An isoleucine on a loop of the target met the starting nanobody in two ways: it packed against a pair of greasy side chains, and its backbone formed a hydrogen bond with the nanobody's own. That target was the RQC P-site tRNA stabilizing factor from Bacillota. All structures and binding effects here were predicted by computer, and none was measured.

Target: MRLDKYLKTARILKRREAAKELALQSRIWINDRIAKPSSEVHIGDQIRIRFGYRLLEIQVMDIQKQVSKQNAQTLFEVIKEEKIDEED

Starting nanobody: EVQLQASGGGLVQAGGSLRLSCAASRSISDFIVTGWYRQAPGKQRELVASISSRGRTYYPDSVKGRFAISRDNAENTVYLQMNSLKPEDTAVYYCNTLEDLFVSFWGQGTQVTVSS

Modelled complex:
């Protein structure tokens, strides 16, 4: 599944366009490599996302085409959240 | 709309303990992560604990082993147990929830003062 679609389906973001923008700004890593909006996501992947002065790290637990709001959080696990004191 | 009410701060001597509470007006299991931040005068706000909707916790090294975050889904409340407090833990403590990467909510601060 494309990274931008996965982040929307998991409700980490509300819009695919927002995921695309973050990835094009080199703000998303999959397994420590900078990702593109079209990057393929697999179960077990580690995704890091920088947004503002915060960093979220998740692990992909499952991939489904469509999920309810209540079930969307079963698709991933939050590994950590960090505050970034300085810009990249 | 989400309202967060932080409480439990106060004055305590070094080595003491406090428990902070953050009561949410909505189910805390609906948020990606809930966390506690602190800000001392003249310093930047920093994360001190977070807990995910699935119960996974994270702590920075400055508080690891001393602070413990937990939650009570029935009460929509997240707790921060602070043990072995030091004067450098003196700050205003804020709770935050993250609904998605661009939507988060902040509570009012609660003052923690640790005297030497």
């Amino acid at each position: 599944m494309r990274l931008d679609k996965y982040l929307k389906t998991a409700r980490i973001l509300k819009r695919r366009e927002a995921a695309k923008e973050l990835a094009l700004q080199s703000r998303i890593w999959i397994n420590d490599r900078i990702a593109k909006p079209s990057s393929e996501v697999h179960i077990g992947d580690q995704i890091r996302i920088r947004f503002g002065y915060r960093l979220l790290e998740i692990q992909v637990m499952d991939i489904q085409k469509q999920v309810s709001k209540q079930n969307a959080q079963t698709l991933f696990e939050v590994i950590k959240e960090e505050k970034i004191d300085e810009e990249d | 709309e989400v309202q967060l009410q932080a409480s439990g701060g106060g004055l305590v001597q070094a080595g003491g303990s406090l428990r902070l509470s953050c009561a949410a007006s909505r189910s805390i299991s609906d948020f990606i992560v809930t966390g506690w931040y602190r800000q001392a005068p003249g310093k930047q706000r920093e994360l001190v604990a977070s807990i995910s909707s699935r119960g996974r916790t994270y702590y920075p090294d400055s508080v690891k082993g001393r602070f413990a975050i937990s939650r009570d889904n029935a009460e929509n409340t997240v707790y921060l147990q602070m043990n072995s407090l030091k004067p450098e833990d003196t700050a205003v403590y804020y709770c935050n929830t993250l609904e998605d990467l661009f939507v988060s909510f902040w509570g009012q601060g609660t003052q923690v003062t640790v005297s030497s």

Residues are numbered sequentially along each chain, without an antibody scheme. Each variant made one edit to the working design, the best nanobody up to that point.

The first edit was F102L, in CDR3, where the phenylalanine rested against the target's L13 and L22. The result was a large predicted loss. No reliable binding pose emerged, so it was unclear whether the smaller side chain had left a gap or something else had shifted.

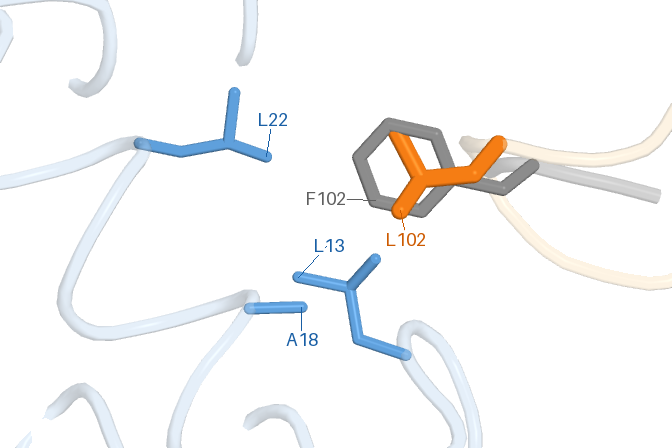
F102L is shown near the target's L13, A18 and L22, with the old side chain in gray, the new one in orange and target residues in blue. Throughout, dashed lines are the polar contacts of just the one model drawn; some don't hold up in repeat predictions, and the text doesn't count them.

Next door, V103N replaced a valine that only grazed the target's K14. Predicted affinity increased, and this became the working design. The asparagine grazed K14 too, so the contacts did not explain the gain, though a polar group may suit the edge of an interface.

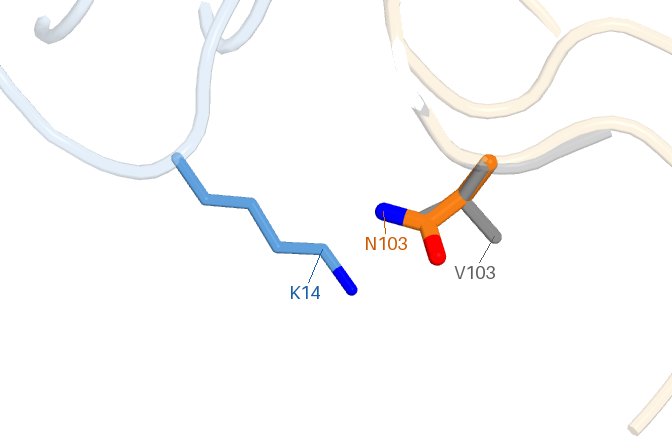
V103N is shown beside the target's K14.

L98K put a charge in CDR3 where leucine had packed against the target's F51. It was computed to be strongly unfavorable. The variant could not be placed with any certainty, plausibly because lysine is costly to bury against an aromatic ring.

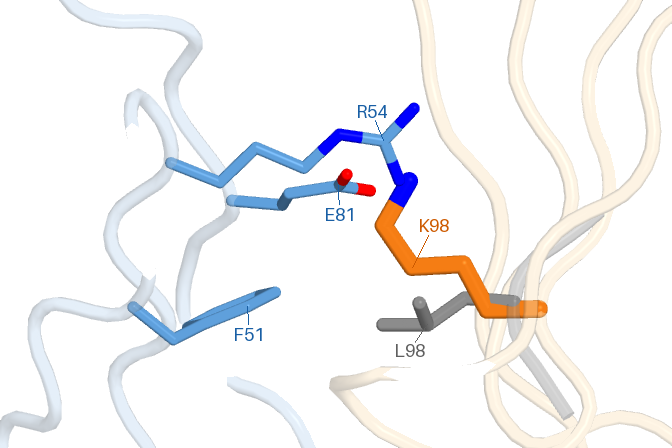
L98K is laid onto the earlier pose, near the target's F51, R54 and E81.

S104R enlarged a CDR3 serine that had lightly brushed the target's R54. Predicted affinity fell sharply. The arginine made a salt bridge to the target's E81, but also pressed against the like-charged R54. Although the binder's D30 gained a backbone hydrogen bond to Q73, its Y37 lost contact with E81 and K83, and its N96 lost a hydrogen bond to R54. The new bridge apparently could not pay for that disruption.

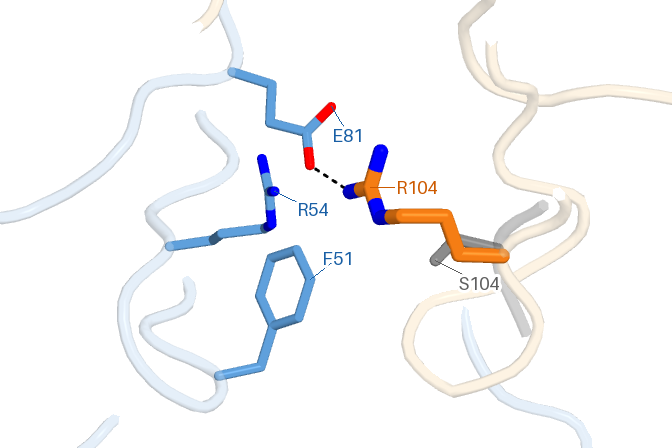
S104R is shown with the target's F51, R54 and E81.

L101M changed the CDR3 leucine that bonded backbone to backbone with the target's I12 and nestled among I12, L13, I49 and F51. This brought a large predicted loss. Methionine kept the backbone bond and reached the target's L56, but no longer packed on I12 or F51, and the binder's L98 slipped from F51 to the target's R54. The pocket seemed to prefer leucine's branched shape to a flexible chain.

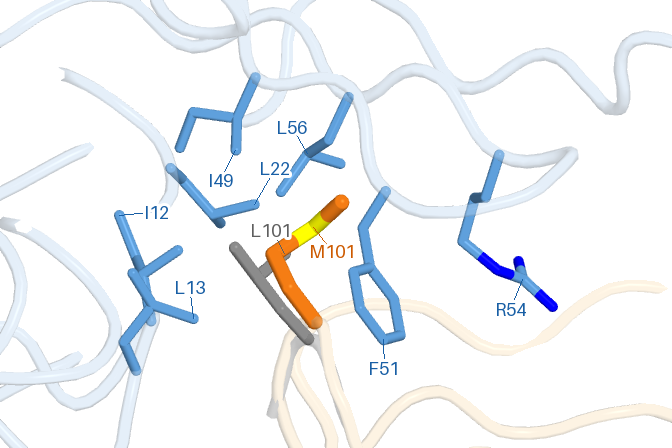
L101M is shown among the target's I12, L13, L22, I49, F51, R54 and L56.

In CDR1, V33T swapped a methyl for a hydroxyl on a residue that had scarcely reached the target's E81. The edit was computed to be favorable and joined V103N in the working design. Threonine hydrogen-bonded to E81 and packed against both it and V78, while the binder's L47 also came to rest on E81. The likely benefit was a donor for the carboxylate with almost no change in size.

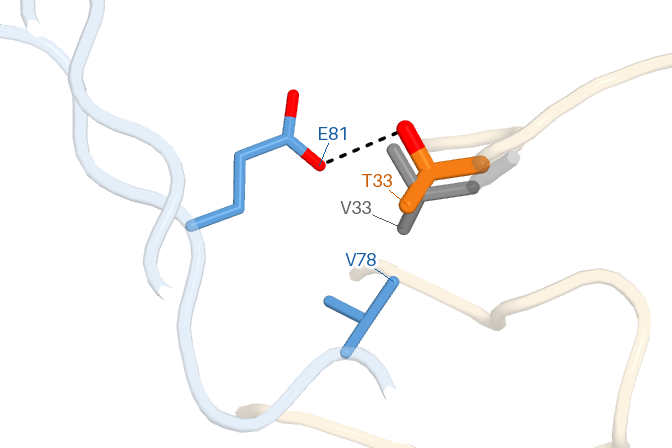
V33T is shown next to the target's V78 and E81.

S53G removed a CDR2 side chain at a position that hydrogen-bonded to the target's Q73. Predicted affinity was essentially unchanged, and the serine stayed. Glycine made only a glancing contact with Q73, and the binder's R56 came off I79, suggesting that the bond was worth little.

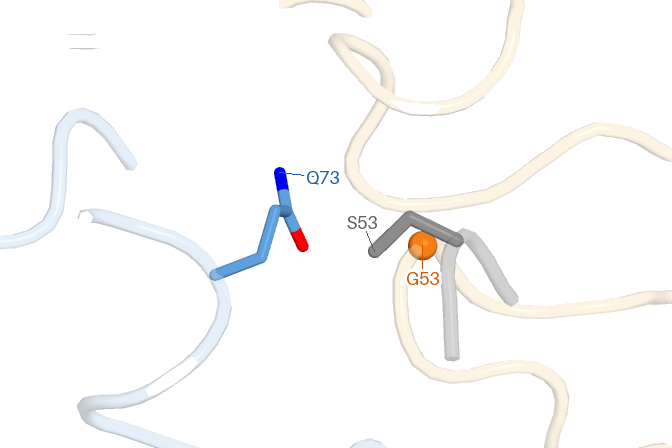
S53G is shown beside the target's Q73.

Also in CDR2, S50D altered a serine in faint contact with the target's E81. Predicted affinity decreased. The aspartate sat close to that glutamate, and the binder's Y37 lost its hydrogen bond to it. Repulsion between the acids probably outweighed a new bond from the binder's R56 to the backbone of V78.

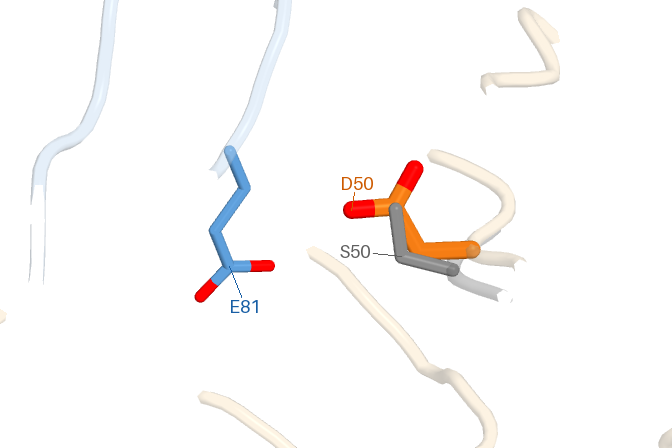
S50D is shown beside the target's E81.

S104E brought the opposite charge to the serine that brushed the target's R54. This variant was inferior by the score, a plain predicted loss. The glutamate did form a salt bridge with R54, so the contacts alone gave no explanation. With arginine also disfavored, this position may simply suit a small, neutral residue.

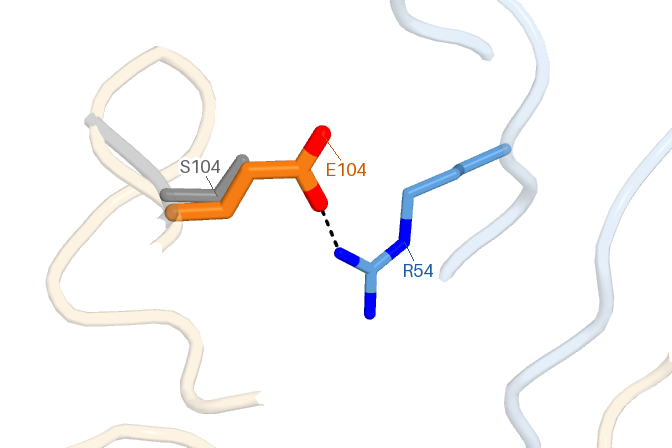
S104E is shown with the target's R54.

R56L replaced a CDR2 arginine that lay along the target's E77 and I79 and formed a salt bridge with E77. A large predicted loss followed. No dependable pose was found, but leucine could not have paired with the glutamate and may have been too short to cover the same stretch of strand.

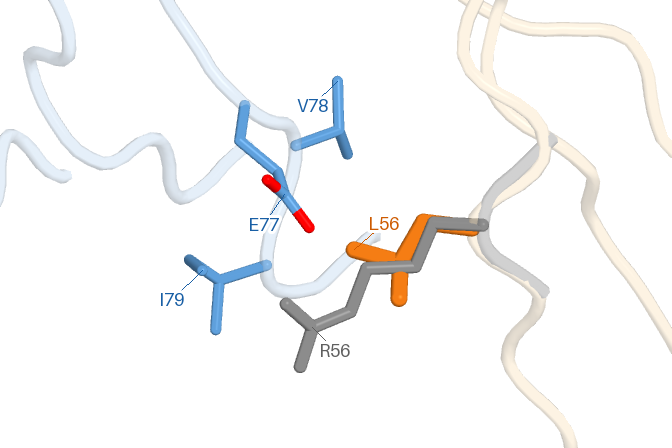
R56L is laid onto the earlier pose, near the target's E77, V78 and I79.

Back in CDR3, D100P changed an aspartate that packed against the target's K14 and paired with its charge. The edit was computed to be highly unfavorable, and the binding arrangement became uncertain. Proline removed the charge and constrained the backbone right beside the binder's L101, and either effect could have been responsible.

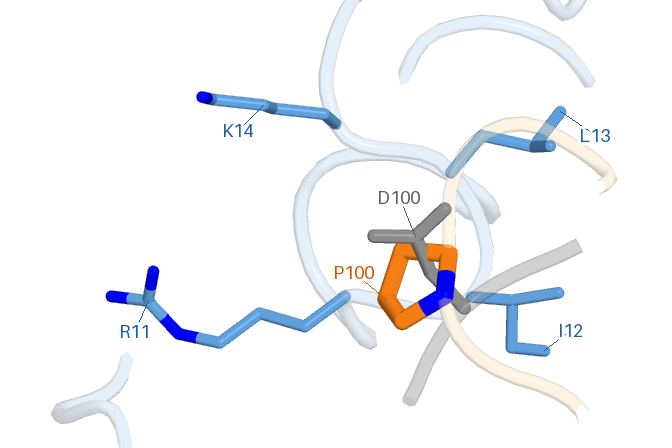
D100P is shown near the target's R11, I12, L13 and K14.

T33K revisited the threonine that packed on the target's V78 and hydrogen-bonded to E81. Predicted affinity dropped steeply, leaving no trustworthy pose. Lysine could in principle pair with E81, but a spot that had held valine and preferred threonine probably lacked room for it.

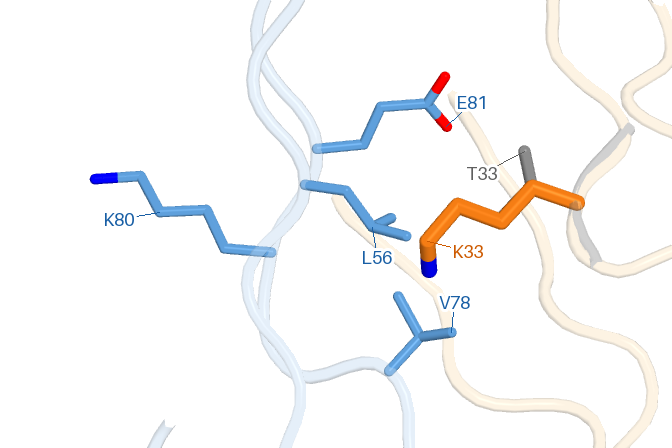
T33K is laid onto the earlier pose, near the target's L56, V78, K80 and E81.

F102L was then made in the design carrying V103N and V33T, where the ring touched the target's L13, A18 and L22. This time there was no clear predicted gain or loss, and the phenylalanine was retained. Leucine reached only L13, and the binder's I32 lost contact with I12. The two intervening edits may have made the interface more forgiving, so the ring's importance seemed to depend on its background.

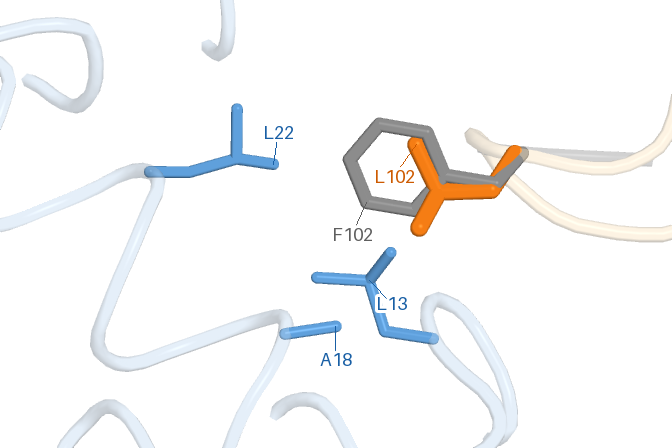
F102L is shown with the target's L13, A18 and L22.

S29K lengthened a CDR1 serine that just skimmed the target's Q73. It was far inferior by the score. The prediction settled on no convincing pose, and so slight an original contact did not account for that. The serine may have helped shape its own loop.

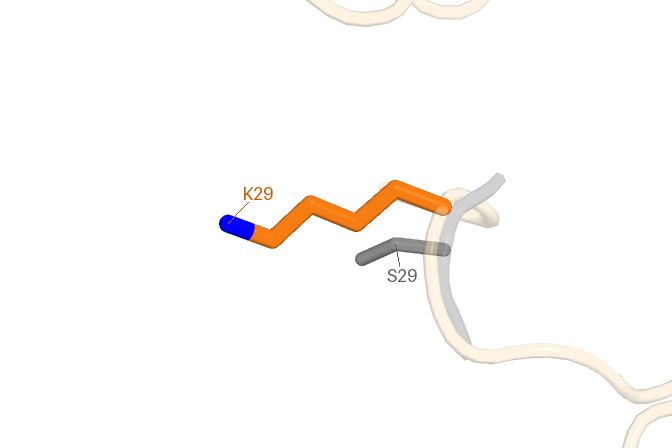
S29K is laid onto the earlier pose, with no target residue close enough to be drawn.

Y58N shrank a CDR2 tyrosine that leaned on the target's K80. It gave a predicted gain and was carried into the working design. Asparagine hydrogen-bonded to the backbone of the target's E81, and the binder's S50 gained a hydrogen bond to the same residue. These directed bonds were probably worth more than a ring lying on a flexible lysine.

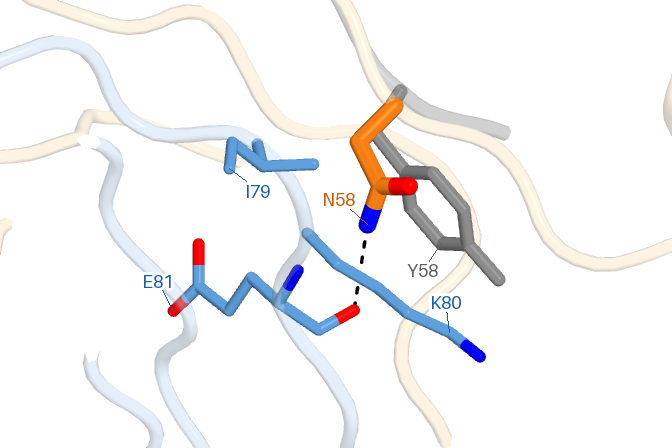
Y58N is shown with the target's I79, K80 and E81.

S53G was repeated in this background, where the serine both bonded to and packed against the target's Q73. Predicted affinity again held level, and the edit was not adopted. Glycine all but let go of Q73, and the binder's Q44 left D85. New contacts may have compensated: the binder's D30 met K69, and its R54 reached Q73 and the backbone of T74.

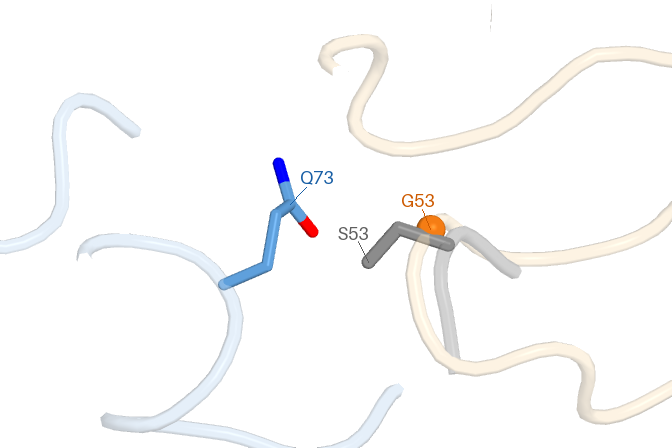
S53G is shown next to the target's Q73.

S52A took the hydroxyl from a CDR2 serine that hydrogen-bonded to the target's E77 and packed on V78. The edit was computed to be neutral, so the working design stood. Alanine kept the V78 packing, while the E77 bond and the binder's Q44 contact with D85 disappeared. Neither appeared to contribute much.

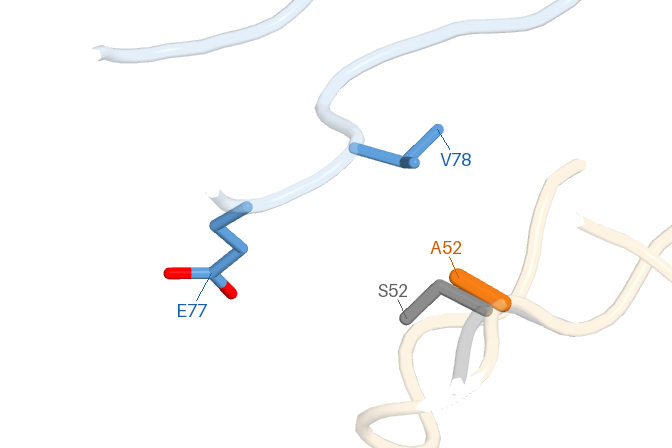
S52A is shown with the target's E77 and V78.

The best design overall combined V33T, Y58N and V103N. It showed a large predicted gain over the start, with a confidently modelled interface.

Final nanobody: EVQLQASGGGLVQAGGSLRLSCAASRSISDFITTGWYRQAPGKQRELVASISSRGRTNYPDSVKGRFAISRDNAENTVYLQMNSLKPEDTAVYYCNTLEDLFNSFWGQGTQVTVSS

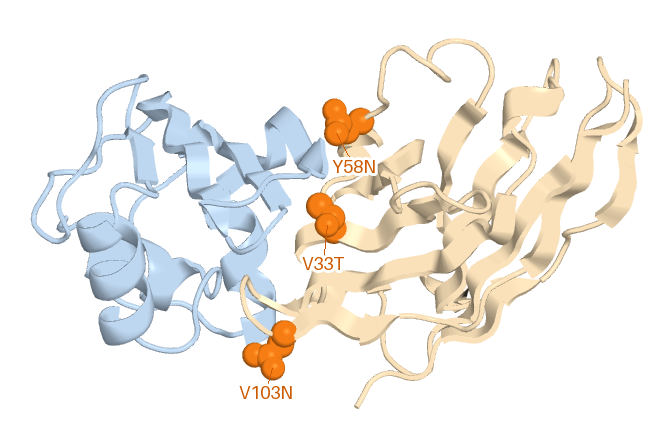
The whole final complex is shown with the target in pale blue, the binder in pale orange and the side chains that differ from the start as orange spheres.

For this target, the predictions favored a hydrophobic CDR3 anchor: the binder's L101 among the target's I12, L13, I49 and F51, with L98 also on F51. Phenylalanine was the safer choice at binder position 102, though leucine was tolerated in one background. Around that core, they favored keeping the binder's D100 opposite K14 and its R56 along E77 and I79.

The target's E81 was best served by small, neutral hydrogen-bonding partners, namely the binder's T33, S50 and N58. Asparagine was preferred to valine at binder position 103, while the hydroxyls at 52 and 53 were individually dispensable. The predictions argued against lysine at binder positions 29, 33 and 98, an acid at 50, leucine at 56, proline at 100, methionine at 101, and a long side chain of either charge at 104, even one that formed a salt bridge.